The target is an ester cyclase from Micromonosporaceae, and this is its sequence, which may be one domain of the protein: MNVNELRKLNTHFFDEVFRRRNVDAIDELLSDDFVEHTPAPGQDTGKQGAKEFIGQALAAFPDMDVEIEHEIAEGDTVATVVRFTGTHQGEFAGVPATGRKVSVYFIDVTRYRDGLCTEHWGLPDIGNLMVQLGAAPGGPR
The binder is a nanobody, numbered straight along its chain, and it starts as: DVQLQASGGGSVQAGGSLRLSCVASQNILDFFLMGWYRQVPGSQRERVALIIIDLTHYAGSVEGRFTISRDNAKNSIYLQMNNLKPEDSAVYYCRAASRGAYWGQGTQVTVSS

In silico complex, binder last:
């Protein structure tokens, strides 16, 4: 599989799952032996865990949109700089709905085998998200 | 509602060929995934050949012997199976996915040694 094919699969994943909110597409687009290397607390590392986590994120941000700003593909791997936007209307990351609008980056790295996603590393800018939600860690001044 | 109709199974001697067909009730360009799975009794269905977007891939056990193709005008996909082996005997199912995911009815393939 060449780099252009990897980029096509990666772009489709964001379009289908996030923009079209088709969480069930994960059953088809991730391999049965899929591994999440950076699970959220309590997230199972298989594809069921990915499906549950993404479903929770989409429910918490019903107007969620994602924009690929940069995409780098090499070998069997795609790295993506994604801008996530939405309005916080449900519980997420232990924070009850705030009604606040957010715009944050996350870095997404995905390995492919046989046309399917087999491994994932995700690194959301969680510190900036918590500041935007008004939930940043407090402390003595 | 999407319907998938699989056909073309049958009995054949080892080394023989079969061609499976799957006809969709809607435009197959609407699916991001179409393909073929197979199942022997007591096992899970396994992927045989997939078209994802416009990219094809095959299970290692069938690569070089099986070819998936599509005919958009007939809303159909095909599985050409050459050099068949007894271990290819299974019920073959077509699969399509878009907003929903759908299975066709199975078609039995039996390969005699």
């Amino acid at each position: 599989m060449n780099v252009n094919e990897l980029r096509k699969l990666n772009t489709h994943f964001f379009d289908e799952v996030f923009r079209r909110r088709n969480v069930d597409a994960i059953d088809e687009l991730l391999s049965d032996d899929f591994v999440e290397h950076t699970p959220a607390p309590g997230q199972d590392t298989g594809k069921q865990g990915a499906k549950e986590f993404i479903g929770q994120a989409l429910a918490a941000f019903p107007d969620m949109d994602v924009e690929i700003e940069h995409e780098i593909a090499e070998g069997d791997t795609v790295a993506t700089v994604v801008r996530f936007t939405g309005t916080h209307q449900g519980e997420f990351a232990g924070v009850p709905a705030t009604g606040r609008k957010v715009s944050v980056y996350f870095i997404d790295v995905t390995r492919y085998r046989d046309g399917l996603c087999t491994e994932h590393w995700g690194l959301p800018d969680i510190g900036n998200l918590m500041v935007q939600l008004g939930a940043a860690p407090g402390g003595p001044r | 509602d999407v319907q998938l109709q699989a056909s073309g199974g049958g009995s054949v001697q080892a080394g023989g060929s079969l061609r499976l067909s799957c006809v969709a009730s809607q435009n197959i360009l609407d699916f991001f995934l179409m393909g073929w799975y197979r199942q022997v009794p007591g096992s899970q269905r396994e992927r045989v050949a997939l078209i994802i977007i416009d990219l094809t891939h095959y299970a290692g056990s069938v690569e070089g012997r099986f070819t998936i193709s599509r005919d958009n005008a007939k809303n159909s996909i095909y599985l050409q199976m050459n050099n068949l082996k007894p271990e290819d005997s299974a019920v073959y199912y077509c699969r399509a996915a878009s907003r929903g995911a759908y299975w066709g009815q199975g078609t039995q393939v039996t390969v005699s040694s």
Everything said here about structure and binding comes from a structure prediction model; none of it has been measured in an assay.

How does predicted affinity change when two leucines of the starting nanobody, our first parent, become tryptophan, L33->W + L55->W? L33, in the first binding loop (CDR1), rests against the target's E28. L55, in the second (CDR2), lies against E5 and L9 on a target helix. Predicted affinity falls, and by a large margin, so the parent stays as it is. The model finds no reliable placement for this candidate, so there are no new contacts to read. Tryptophan is much bulkier than leucine, and crowding may be the trouble, but the pair can't tell us which swap does the harm.

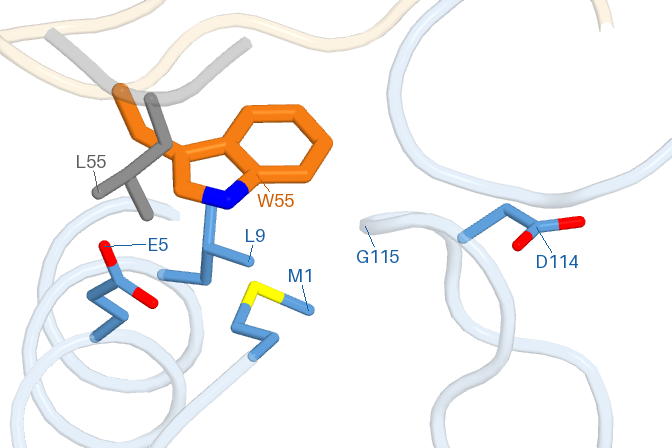
Close-up of L55->W, with the old side chain in gray, the new one in orange and the target's M1, E5, L9, D114 and G115 in blue. Only one of the repeated predictions is pictured each time, with dashes for its possible hydrogen bonds; a bond that most other predictions lack is treated as absent in the text.

Would ordering A101->I give us a better binder than the parent? A101 sits in the third binding loop (CDR3), and its small side chain only just reaches the target's E28. No, the prediction is a worse binder, and the parent is kept. The model can't settle on a pose here either. Isoleucine is larger and still uncharged, so it brings bulk without anything to pair with an acidic residue; that is an inference, since no contacts are there to confirm it.

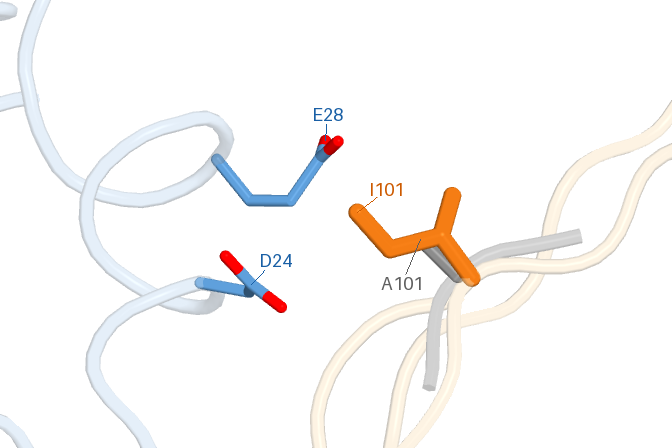
Close-up of A101->I, with the target's D24 and E28.

Now the first loop again: would F32->M be likely to compromise the binder's hold on the target? F32 touches more of the target than most residues do, lying against H12, E16, A25, E28 and L29, all of them helical. Yes, the predicted hold is badly compromised, and F32 remains in the parent. No dependable pose comes back. Methionine is greasy and fairly large, yet it has no aromatic ring, and the ring may be what this spot needs.

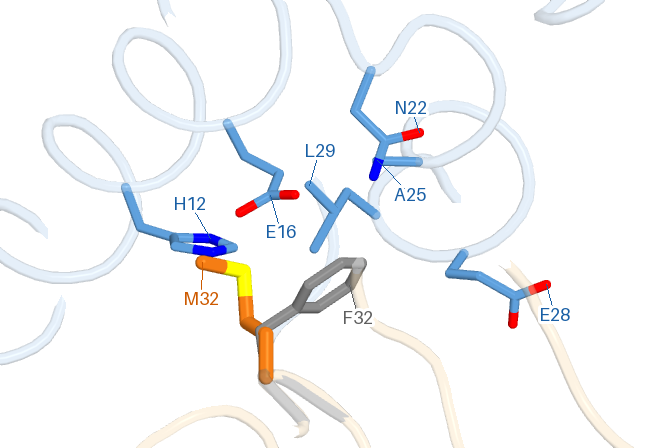
Close-up of F32->M laid onto the earlier design's pose, with the target's H12, E16, N22, A25, E28 and L29.

Suppose a report needs a short answer: what is the expected effect of R99->S on binding? R99, in CDR3, uses its side chain to hydrogen-bond to the backbone of the target's R20, and it also lies against R20 and N22. The swap is expected to diminish binding severely, so the parent carries on unchanged. The candidate's contacts can't be read, because the model places it without confidence. Serine is polar too, but much shorter, so it probably can't span the same distance.

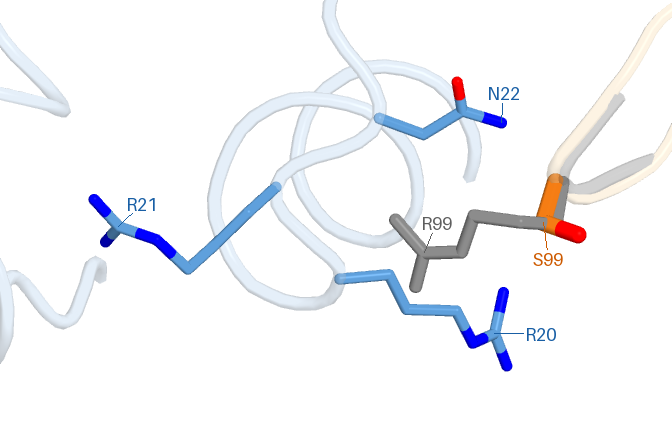
Close-up of R99->S, with the target's R20, R21 and N22.

What happens to predicted affinity with I53->V + L55->E, both in CDR2? I53 lies against the target's K8, L9 and H12, while L55 covers E5 and L9. Predicted affinity falls, plainly though not drastically, and neither swap is carried forward. Once more there is no trustworthy pose. The glutamate puts a negative charge near the target's E5, which is also negative, and that may hurt. Still, the two swaps arrive together, and the valine can't be cleared of blame.

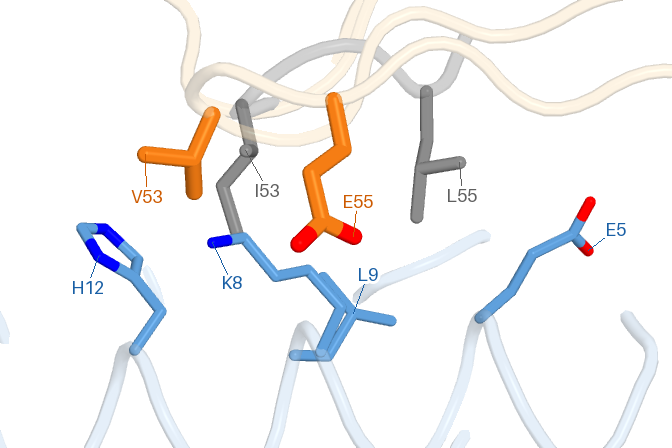
Close-up of I53->V + L55->E, with the target's E5, K8, L9 and H12.

Is F32->N + R95->H a better binder than the one we have? We know F32's neighbors: H12, E16, A25, E28 and L29. R95, in CDR3, forms a salt bridge with the target's E28. No, this is predicted to be a far worse binder, and the parent holds its place. The model offers no firm pose. Asparagine is small and polar where phenylalanine was broad and greasy, and histidine is a less dependable positive charge than arginine. Either loss could matter, and this candidate doesn't separate them.

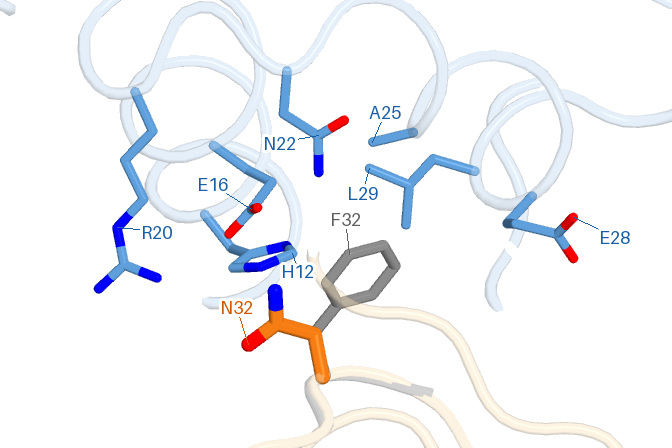
Close-up of F32->N laid onto the earlier design's pose, with the target's H12, E16, R20, N22, A25, E28 and L29.

Would S98->Y loosen the binder's grip? S98 is in CDR3, and its contact is made by its own backbone, which hydrogen-bonds to the target's N22. Yes, the predicted grip suffers greatly, and serine stays in the parent. Any amino acid has a backbone, so why should the side chain matter? The candidate has no confident pose to show us, but tyrosine is far larger than serine, and its bulk may keep the loop from coming as close.

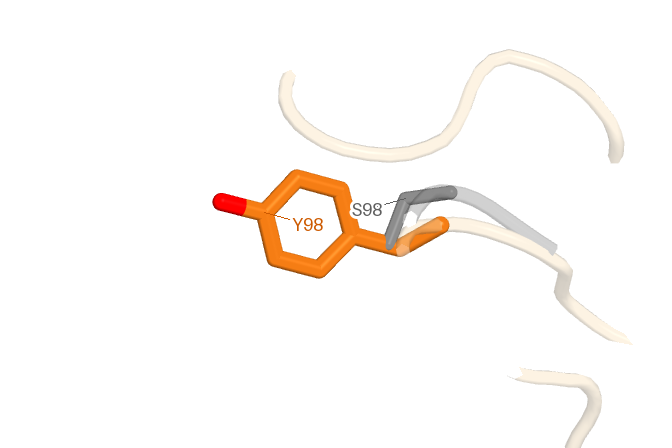
Close-up of S98->Y, with no target residue close enough to be drawn.

And the expected effect of F32->G? This swap removes the whole side chain that meets H12, E16, A25, E28 and L29. It is expected to diminish binding by a wide margin, so the parent is untouched. The interface can't be modelled with confidence. Glycine has no side chain to cover those five target residues, which is probably reason enough.

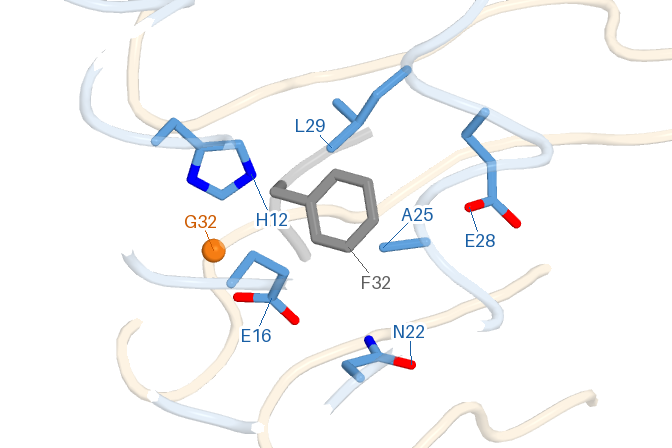
Close-up of F32->G, with the target's H12, E16, N22, A25, E28 and L29.

If glycine is too little, how does predicted affinity respond to F32->V, which keeps a greasy side chain in front of the same five residues? It falls, again by a lot, and the parent keeps its phenylalanine. The model is no surer of this pose. Valine is nonpolar but small and without a ring, so greasiness alone doesn't seem to be enough here.

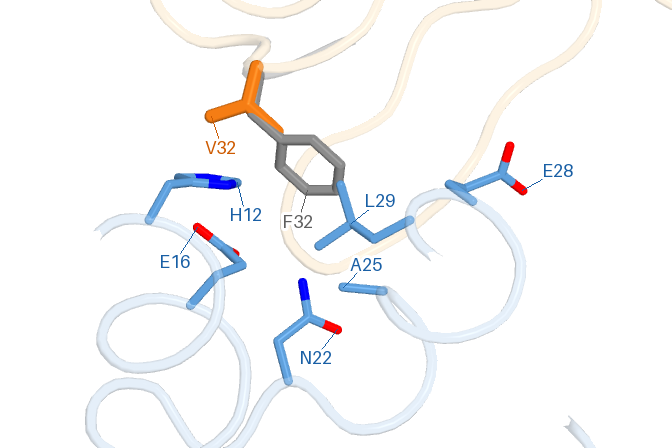
Close-up of F32->V laid onto the earlier design's pose, with the target's H12, E16, N22, A25, E28 and L29.

Back to CDR2: does I52->R make a better binder? I52 is a greasy residue lying against the target's L9 and G115. Yes, a better binder is predicted, and R52 enters the parent. The arginine hydrogen-bonds to the backbone of L9 and G115 and to H12, while lying along L9 and L29. Its long, polar side chain can probably do both jobs at once, bonding at several points without giving up contact with L9.

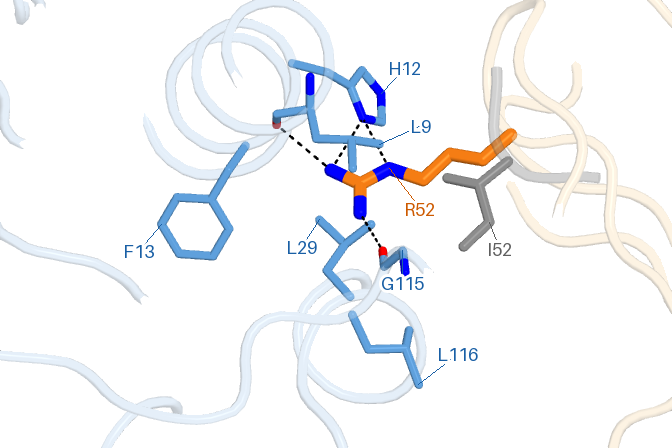
Close-up of I52->R, with the target's L9, H12, F13, L29, G115 and L116.

With R52 in place, would F32->M + L33->R put the hold at risk? F32 still covers its five helical neighbors, and L33 now only grazes E28. Yes, the hold is predicted to be much weaker, and the parent keeps both of its residues. There is no reliable pose to inspect. An arginine facing E28 sounds sensible on charge, but F32->M was already predicted to be very damaging by itself, so this candidate says little about R33.

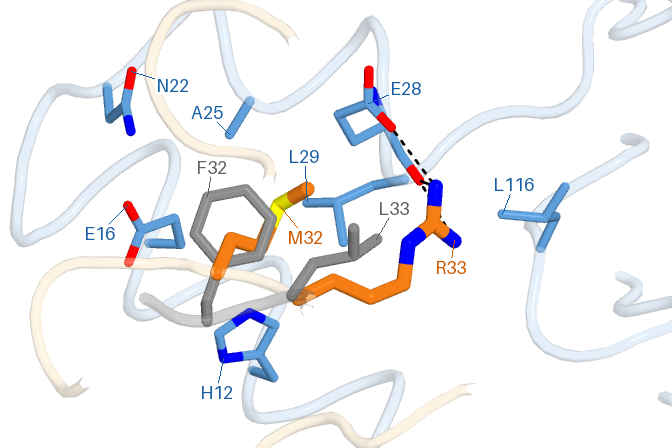
Close-up of F32->M + L33->R, with the target's H12, E16, N22, A25, E28, L29 and L116.

What should we expect of H57->F, near the end of CDR2? H57 lies against the target's D114 and G115, in a loop. The swap is expected to enhance binding, and F57 joins R52 in the parent. The phenylalanine keeps D114 and G115 and adds M1 and L9. Those two are greasy target residues, and a larger, nonpolar ring is likely to suit them better than histidine does.

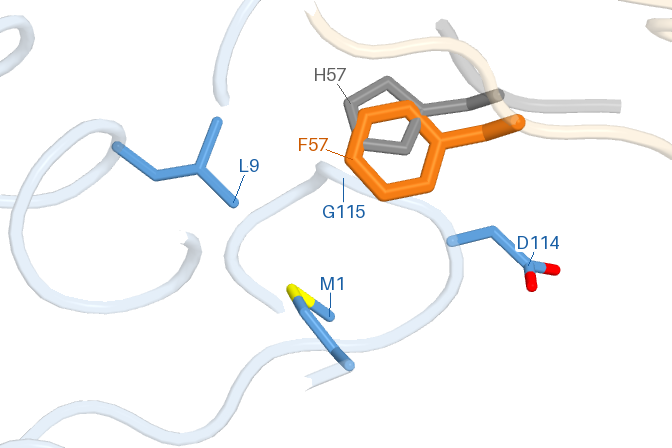
Close-up of H57->F, with the target's M1, L9, D114 and G115.

Next comes a candidate that gives something up: how does predicted affinity change with L33->K + R52->L? L33 barely meets E28, while R52 holds the hydrogen bonds to L9, G115 and H12 that we have just seen. Predicted affinity rises, and the parent now carries K33, L52 and F57. K33 forms a salt bridge with E28 and hydrogen-bonds to its backbone. L52 keeps only greasy contact with L9 and G115. Elsewhere I53 gains L9, and R99 loses a hydrogen bond to the backbone of R21. The new pairing of opposite charges at E28 may outweigh what R52 gave, but the swaps come as a pair, so the credit can't be divided.

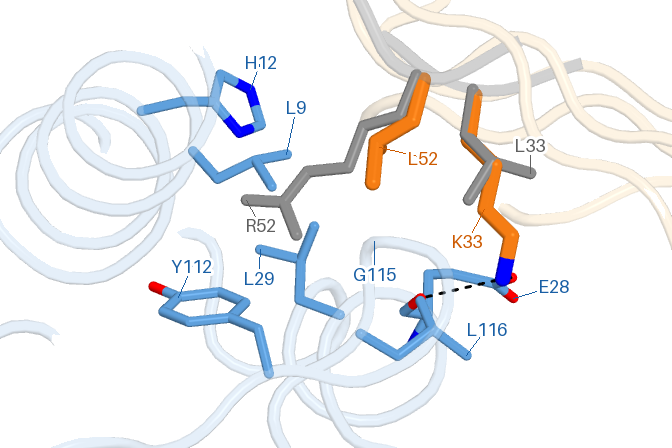
Close-up of L33->K + R52->L, with the target's L9, H12, E28, L29, Y112, G115 and L116.

Is the binder improved by F57->E? F57 lies against M1, D114 and G115. No, a far worse binder is predicted, and the phenylalanine stays. This time the contacts can be read. E57 still touches D114, but both are negative, and M1 and G115 are lost. The binder's R47 loses its salt bridge with D114, and I53 and L55 both lose K8. Repulsion between like charges is the likely start of the trouble.

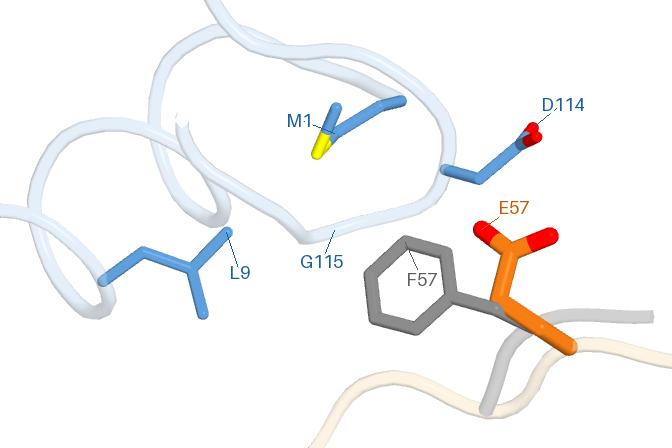
Close-up of F57->E, with the target's M1, L9, D114 and G115.

Would I53->L, a change of shape more than of character, disturb the hold? I53 lies against K8, L9 and H12. Unlikely; the predicted hold stays about the same, and with nothing gained the parent keeps isoleucine. L53 touches the same three target residues. R99 regains its hydrogen bond to the backbone of R21, while L55 loses K8. The two side chains are equally greasy and alike in size, which probably explains the even result.

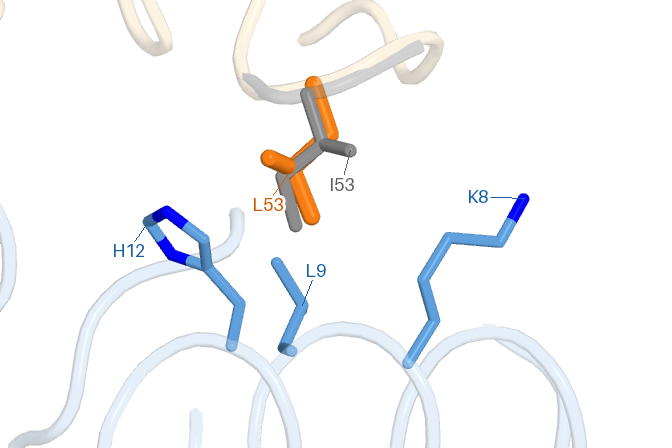
Close-up of I53->L, with the target's K8, L9 and H12.

One more short answer, please: what is F57->G expected to do? It takes away the ring that meets M1, D114 and G115. It is expected to diminish binding severely, and the parent stands. G57 has no steady contact with the target. R47 again loses its salt bridge with D114, and I53 lets go of K8 and L9. No charge clashes here, so losing the ring's surface is probably harmful in itself.

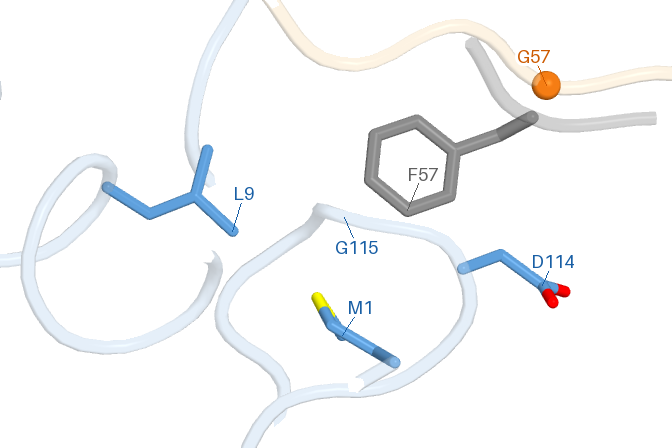
Close-up of F57->G, with the target's M1, L9, D114 and G115.

So the parent we are left with is the best overall. It differs from the starting nanobody by L33->K, I52->L and H57->F, and it is predicted to bind far better: DVQLQASGGGSVQAGGSLRLSCVASQNILDFFKMGWYRQVPGSQRERVALILIDLTFYAGSVEGRFTISRDNAKNSIYLQMNNLKPEDSAVYYCRAASRGAYWGQGTQVTVSS

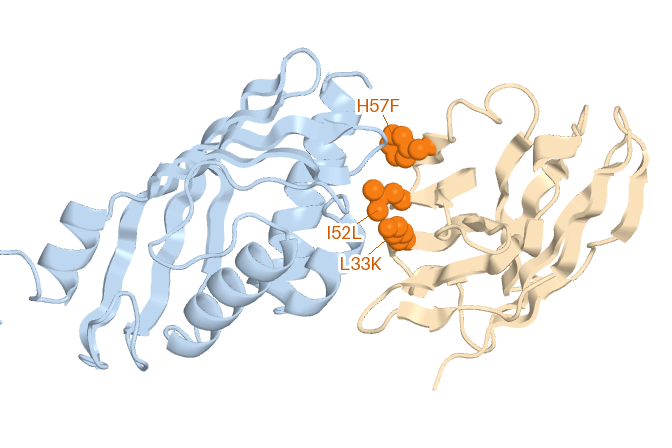
The whole final complex, with the target in pale blue, the binder in pale orange and the side chains that differ from the start as orange spheres.

What, then, does this target want from a binder? The predictions favor an aromatic residue at 32, against H12, E16, A25, E28 and L29: methionine, valine and glycine each fail there alone, and asparagine fails alongside a second swap. They also favor phenylalanine at 57, where M1, D114 and G115 meet it; histidine is weaker, and glutamate and glycine are far worse. Keep negative charge away from D114.

Around E28, positive charge looks right. K33 and R95 both form salt bridges with it, although K33 was tried only alongside L52, and R95 was altered only alongside F32. Position 52 is more forgiving: arginine beats isoleucine on its own, and leucine works in K33's company. At 53, isoleucine and leucine do equally well against K8, L9 and H12. At 55, leucine is the safe choice, though tryptophan and glutamate were tested there only in pairs.

In CDR3, the predictions favor keeping R99 long and positive to reach the backbone of R20, and keeping 98 and 101 small. What to avoid, then, is bulk in that loop, a lost ring at 32 or 57, and negative charge facing the target's own acids.